# Side-chain swaps in a nanobody against a DUF3558 protein

The target is a DUF3558 domain-containing protein from Mycobacteroides franklinii: MENNTCGCLAQARYGVTVAASNYTLDMDKKTYPDSSEFTINGRPARSFYLFQGNADTCAIDIAAPFGTYGVKVDSASGKFGDFPDCLTAARAHLDAFLPYFPA

The starting nanobody, numbered sequentially along its chain, is: QVQLQESGGGLVQAGGSLRLSCAASGSISRINDAGWYRQAPGKEREFVAAILSAGGTSYADSVKGRFTISRDNAKNTVYLQMNSLKPEDTAVYYCAVEFVSTPFVLYWGQGTQVTVSS

Modelled complex:
Amino acid sequence: MENNTCGCLAQARYGVTVAASNYTLDMDKKTYPDSSEFTINGRPARSFYLFQGNADTCAIDIAAPFGTYGVKVDSASGKFGDFPDCLTAARAHLDAFLPYFPA
Amino acid sequence: QVQLQESGGGLVQAGGSLRLSCAASGSISRINDAGWYRQAPGKEREFVAAILSAGGTSYADSVKGRFTISRDNAKNTVYLQMNSLKPEDTAVYYCAVEFVSTPFVLYWGQGTQVTVSS
């Protein structure tokens, strides 16, 4: 049976939101106490899920002088293209935008 | 200041239905992503359901097939339809909302009591 290539791509779609905010990583920690901290190229960052127990909406914020830049990923289907999960997709998109986020 | 007003709670017999509403007032921004949580006495707050701006939904296993989250963008309002209610569903229900103007930040309502009698 032939695969429907168009249907597979439509099922793999997910949303990506890029934001600049005066919200700080410390504020993210208070809002999302189960969030994880790490670094990207020496810059502090924090990953979190917007809704506890929901793996389909997540974000990564990275430190900026005024607050943070961030990427949010969300999926209606629970699928993230070729990525295995929400945070892996979010990290890939953040890495692609990172050269455009001034320190 | 933004206020989230939950309504629709109350006392209902097991097997019955309720519909909760969460309306944003005093806000100039539209609801983006939203969810419902609940907290029973002596227990931690638990996730119930979420609805994304793109229309995707997710549910805690304990409510799948019984609860339906929905939204009305024109009224800036989120709903939780609760069917086949059980005494275990007794809790204070809270809405949690992300606004378009303040991405990644959740605002919480004050809660509405749902009591399911056997």

All structures and binding outcomes here come from computational prediction, not from measurement.

## 1. D33Q

The CDR1 swap D33Q is predicted to leave binding about the same. Asp33 lies against target Phe51 and forms a salt bridge with target Lys72. Glutamine keeps the ring contact and trades the bridge for a hydrogen bond to target Thr57, apparently an even exchange. The starting design remains the parent.

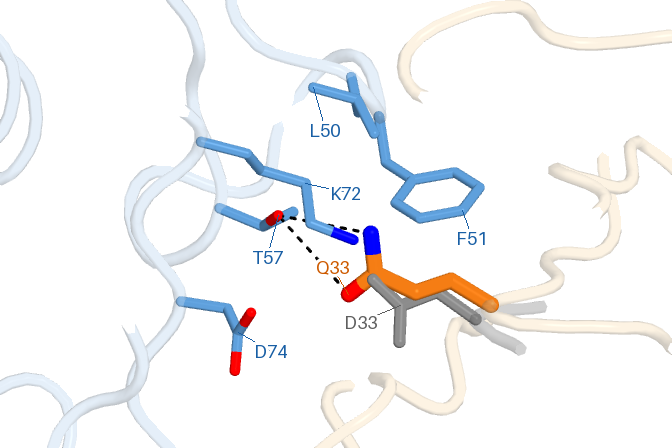
D33Q, with the old side chain in gray, the new in orange, and target residues including Phe51, Thr57 and Lys72 in blue. In every panel, a dashed line is a polar contact in that particular model; a bond that most other predictions lack is treated as absent in the text.

## 2. F104Y

In CDR3, F104Y is predicted to diminish binding. Phe104 sits in a pocket formed by target strand residues Phe48, Ala59, Asp61, Gly70, Val71 and Lys72. Tyrosine keeps these contacts, touches target Ala19 and hydrogen-bonds to the backbone of Gly70 and Val71. Those bonds may not repay the cost of stripping water from its hydroxyl, and Phe104 stays.

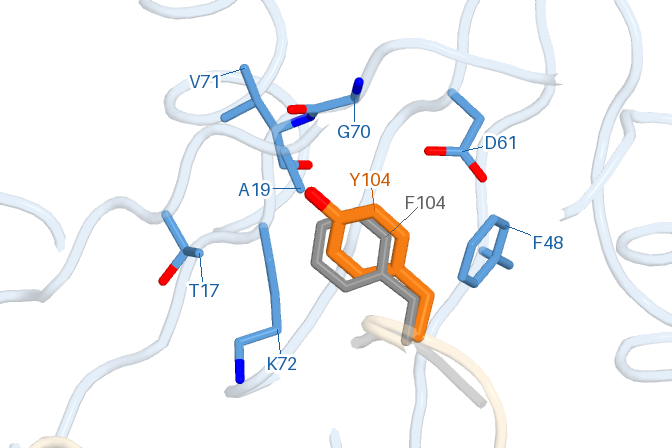
F104Y among target Ala19, Phe48, Asp61, Gly70, Val71 and Lys72.

## 3. D33M

D33M is predicted to boost binding, and this variant becomes the parent. Methionine gives up the salt bridge but lies against target Phe51, Thr57 and Lys72. Binder Leu52 shifts from target Thr57 to Ser75 and Ala76, while binder Phe104 exchanges target Asp61 for Thr17. Since glutamine makes little difference here, the benefit probably comes from nonpolar packing more than from removing the charge.

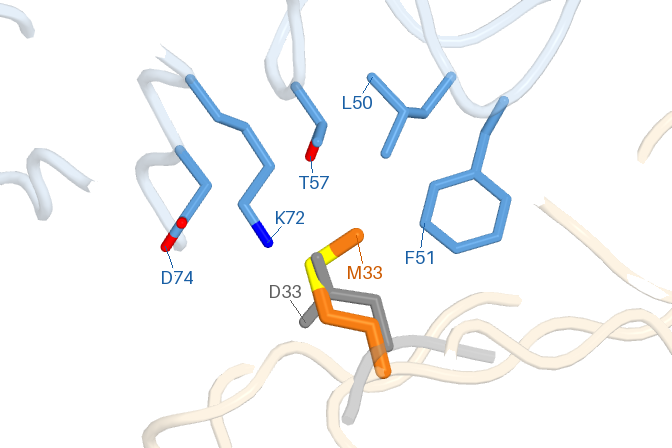
D33M beside target Leu50, Phe51, Thr57 and Lys72.

## 4. A54V

Predicted binding holds steady with A54V in CDR2. Ala54 has no lasting target contact, and valine only grazes target Gly15 and Asp74, seemingly too little to matter even though binder Met33 also picks up target Leu50. The swap is dropped.

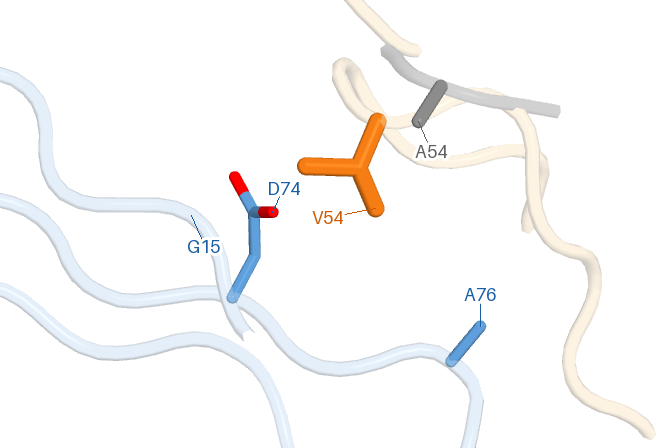
A54V near target Gly15, Asp74 and Ala76.

## 5. G55S

G55S is predicted to have little effect on binding. Neither glycine nor serine makes a stable target contact in this version of CDR2, and the parent is unchanged.

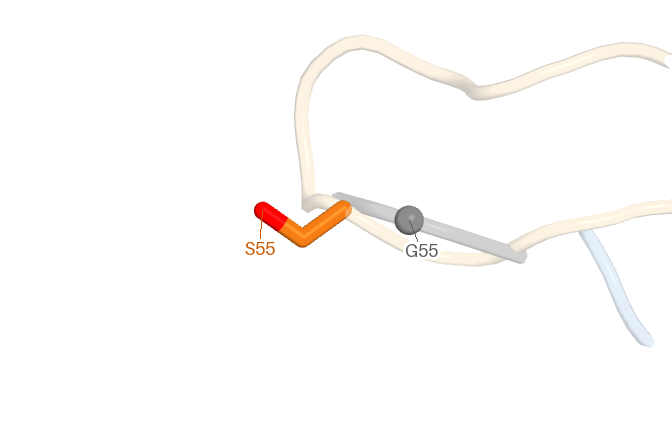
G55S, with no target residue close enough to be drawn.

## 6. M33A, F104E and V105M

Together, M33A, F104E and V105M are predicted to diminish binding sharply. The variant cannot be placed reliably on the target, so we can reason only from the parent. Alanine removes most of the Met33 side chain, glutamate brings a charge to the largely nonpolar Phe104 pocket, and methionine replaces a valine that rests on target Tyr23. Their effects cannot be separated, and none is kept.

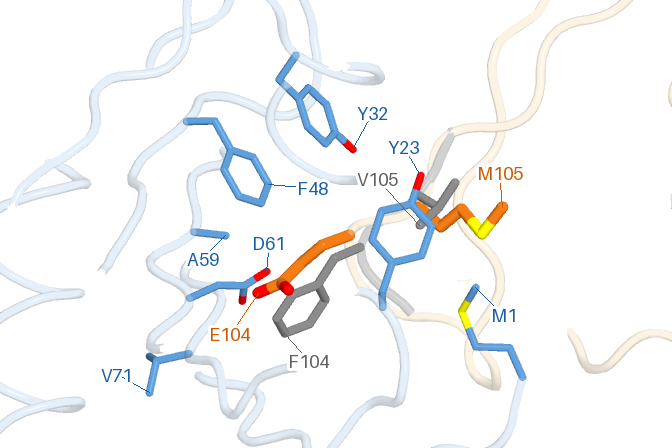
F104E and V105M with target Tyr23, Tyr32, Phe48, Ala59 and Asp61.

## 7. L52A, S58Y and F104I

The combination of L52A, S58Y and F104I is predicted to diminish binding greatly, with no dependable model of the complex. In the parent, which stands, Leu52 covers target Asp74, Ser75 and Ala76, and Ser58 hydrogen-bonds to target Asn54. Shrinking the first, enlarging the second or replacing the flat Phe104 ring with a branched chain could each spoil the fit.

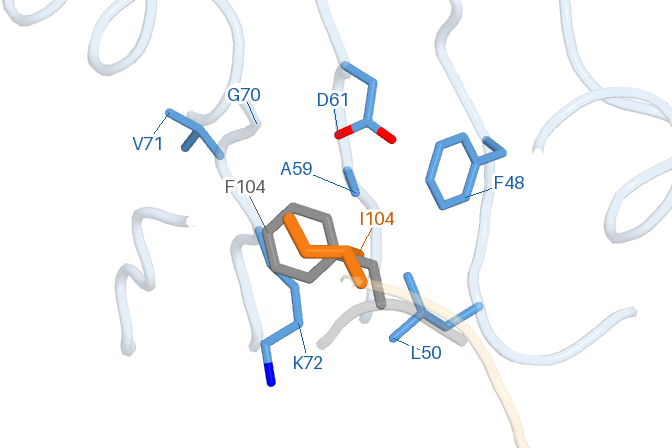
F104I among target Phe48, Leu50, Ala59, Val71 and Lys72.

## 8. L106N

L106N, in CDR3, is predicted to diminish binding. Leu106 nestles against target loop residues Leu50 and Phe51, and its backbone hydrogen-bonds to target Tyr32. Asparagine keeps that bond, touches Tyr32 and adds a bond to the Leu50 backbone, but loses the leucine's hydrophobic packing. That packing appears to be worth more, and leucine is retained.

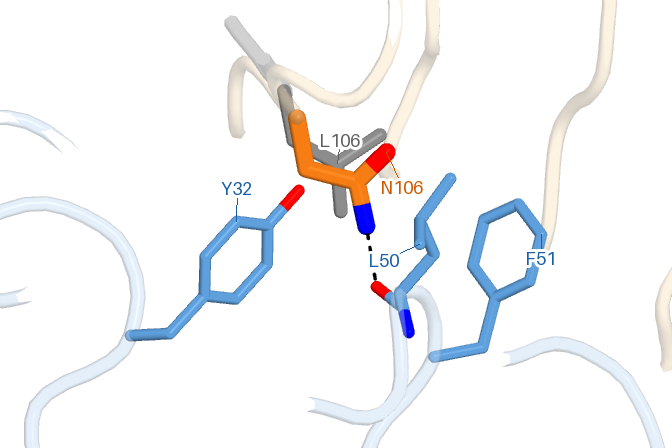
L106N beside target Tyr32, Leu50 and Phe51.

## 9. G35D, L52W and S58A

With G35D, L52W and S58A, predicted binding falls steeply, and the variant is discarded. No trustworthy binding geometry emerges. In the parent, Gly35 just brushes target Phe51, so aspartate could push a charge against that ring. Tryptophan may be too bulky at binder position 52, and alanine cannot make the Ser58 hydrogen bond, but no single cause is isolated.

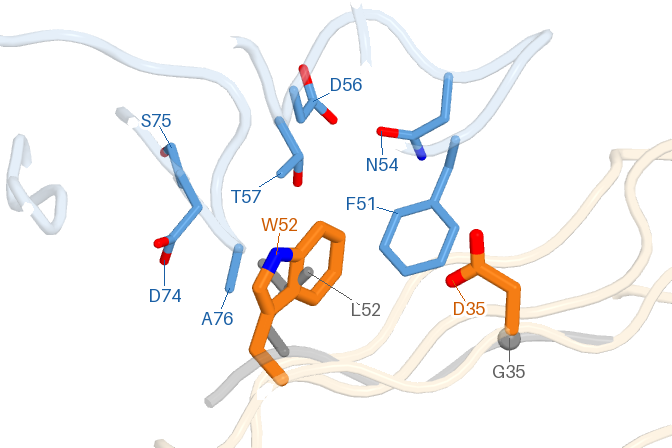
L52W and G35D, laid onto the parent's pose, near target Phe51, Asn54, Thr57 and Asp74.

## 10. F104L

F104L alone is predicted to diminish binding severely. Phe104 touches target Thr17, Ala19, Phe48, Ala59 and Gly70 through Lys72, whereas the leucine variant has no well-defined placement. Hydrophobicity alone seems insufficient: taken with the tyrosine result, this suggests a pocket suited to a plain aromatic ring. The parent keeps its phenylalanine.

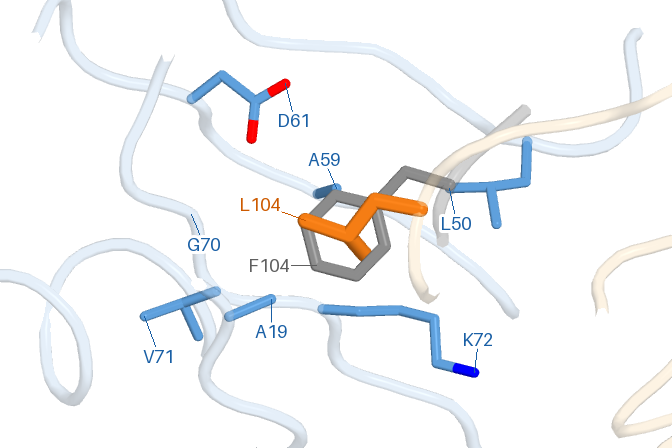
F104L among target Ala19, Ala59, Gly70, Val71 and Lys72.

## 11. P103K

Next door, P103K is predicted to diminish binding drastically and is set aside. Pro103 rests on target Ala19, but the variant's complex is too uncertain to assign contacts. Proline restricts the backbone and may hold Phe104 in position, while a long, charged lysine may also simply fit poorly.

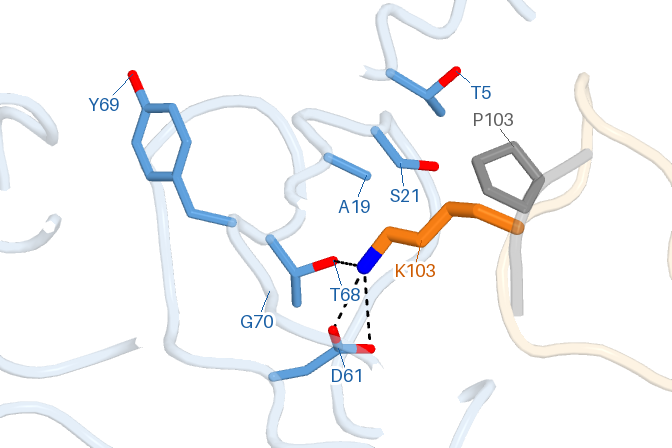
P103K near target Thr5, Ala19, Ser21 and Asp61.

## 12. M33S, G56A and L106E

The variant carrying M33S, G56A and L106E shows a large predicted loss of binding and is not carried forward. Its position on the target is unresolved. Two hydrophobic partners of target Phe51 turn polar at once, a plausible cause, although a methyl group at binder Gly56, which skims target Ala76, could also contribute.

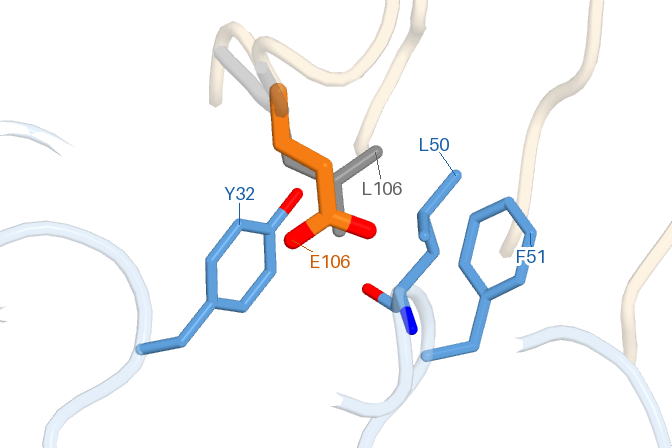
L106E with target Tyr32, Leu50 and Phe51.

## 13. L52F, G55S and T57A

The CDR2 swaps L52F, G55S and T57A are jointly predicted to boost binding, giving a new parent. Phe52 keeps leucine's contacts with target Asp74, Ser75 and Ala76 and adds target Thr57. Ser55 now hydrogen-bonds to Asp74 and the Ala76 backbone, while binder position 57 still only grazes Ala76.

Elsewhere, binder Met33, Ala54 and Pro103 reach target Leu50, Leu9 and Asn3, respectively, and binder Ser58 loses its bond to target Asn54. G55S makes no difference alone, so its new bonds may depend on the accompanying swaps. The credit belongs to the set.

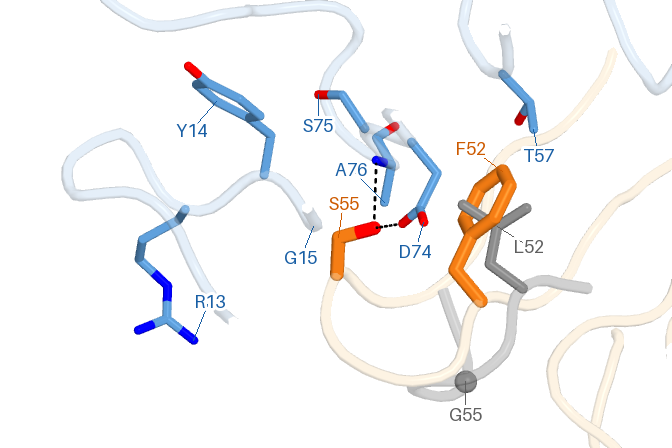
L52F and G55S beside target Thr57, Asp74, Ser75 and Ala76.

## 14. F52I

F52I is predicted to diminish binding. Isoleucine holds on to target Asp74 and Ser75 but misses Thr57 and Ala76. Binder Met33, Ala54 and Phe104 also lose touch with target Leu50, Leu9 and Asp61, respectively. The longer, flatter phenylalanine probably helps seat the wider interface, and it stays.

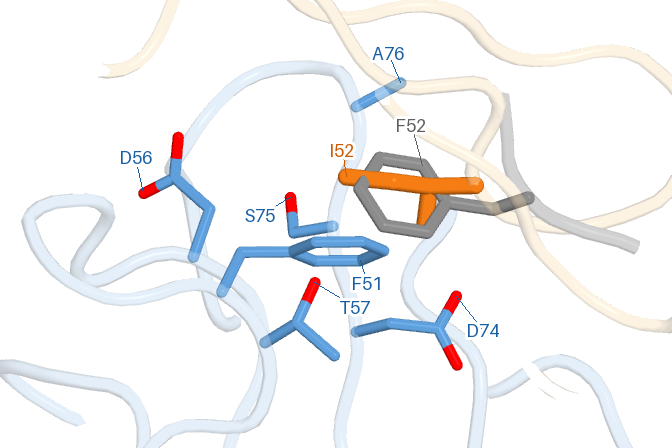
F52I near target Thr57, Asp74, Ser75 and Ala76.

## 15. L106E

On its own, L106E is predicted to diminish binding, so the parent stands. Glutamate touches target Tyr32 and Phe51, hydrogen-bonding to the former and to the latter's backbone, but leaves target Leu50. Despite some new packing elsewhere, binder Tyr37 loses its bond to the target Gln52 backbone, and binder Ala50 parts from Phe51. As with asparagine, polar bonds seem a poor substitute for leucine's nonpolar fit.

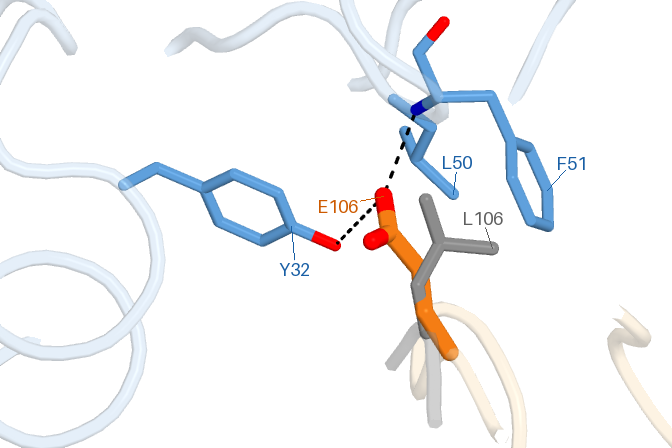
L106E beside target Tyr32, Leu50 and Phe51.

## 16. L106W

A steep drop in binding is predicted for L106W, and it is dropped. Leucine's snug contact with target Leu50 and Phe51 gives way to a complex that cannot be modelled with confidence. Tryptophan has ample hydrophobic surface, so its size or shape is the likelier problem.

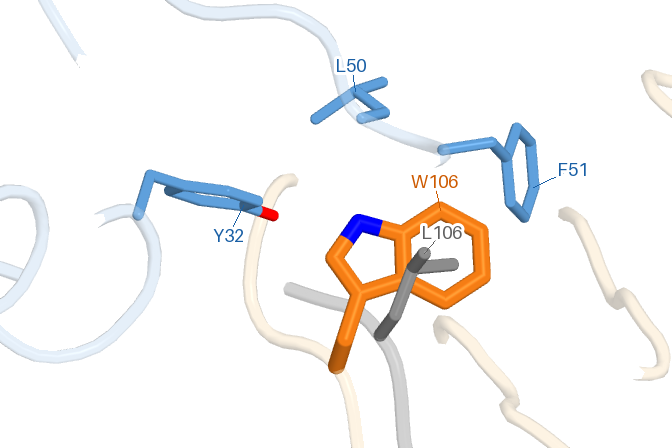
L106W with target Tyr32, Leu50 and Phe51.

## 17. N32D

N32D, in CDR1, is predicted to boost binding and is kept. Binder Asn32 scarcely reaches target Lys72, whereas the similarly sized aspartate forms a salt bridge with it. Binder Ser53 also gains a hydrogen bond to Lys72, Phe52 reaches target Asp56, and the Ser55 backbone bonds to target Asp74. The gain plausibly comes from restoring an acidic CDR1 partner for Lys72 while keeping the Met33 packing.

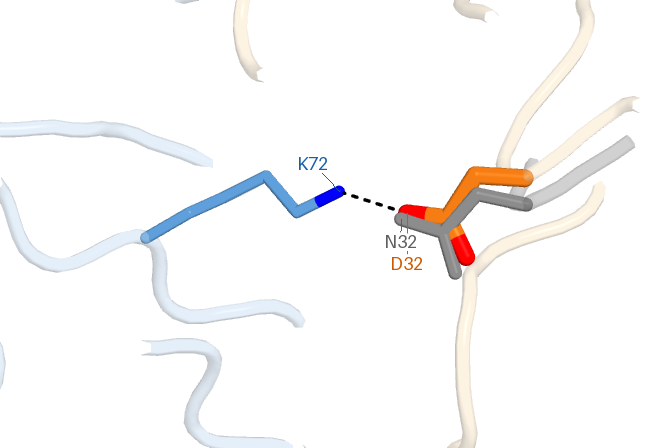
N32D beside target Lys72.

## What this target wants

The best design carries N32D, D33M, L52F, G55S and T57A, and is predicted to bind far better than the start, with a confidently modelled interface: QVQLQESGGGLVQAGGSLRLSCAASGSISRIDMAGWYRQAPGKEREFVAAIFSASGASYADSVKGRFTISRDNAKNTVYLQMNSLKPEDTAVYYCAVEFVSTPFVLYWGQGTQVTVSS

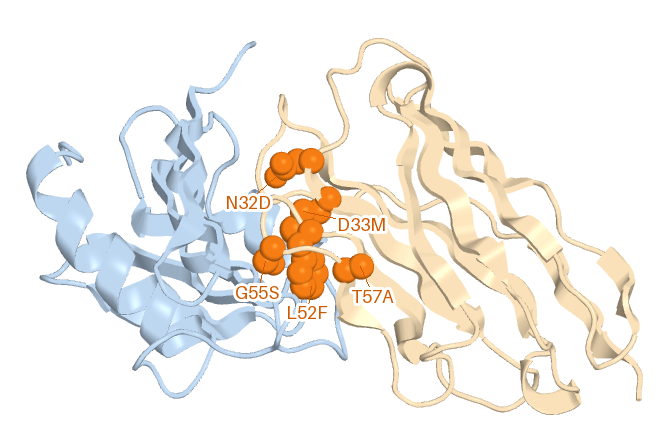
The whole final complex, with the target in pale blue, the binder in pale orange and the side chains that differ from the start as orange spheres.

In CDR3, the predictions favor phenylalanine at 104 for the pocket on the target's strands, proline at 103 beside it, and leucine at 106 against target Leu50 and Phe51. That Phe51 ring is a hub, also contacted by binder Tyr37, Phe47, Ala50 and Phe52, and a flexible, nonpolar methionine at binder position 33 suits it best of the residues tried.

Around this core, the predictions favor acidic partners for target Lys72, supplied by binder Asp32 and the unaltered Glu98. In CDR2 they favor phenylalanine at 52 across target Thr57 and Asp74 through Ala76, in a set with a hydrogen-bonding serine at 55 and alanine at 57.

The swaps they disfavor are tyrosine or leucine at 104, lysine at 103, isoleucine at 52, and polar or very bulky side chains at 106. At 104 and 106, extra hydrogen bonds do not make up in predicted binding for the loss of a well-fitting nonpolar side chain.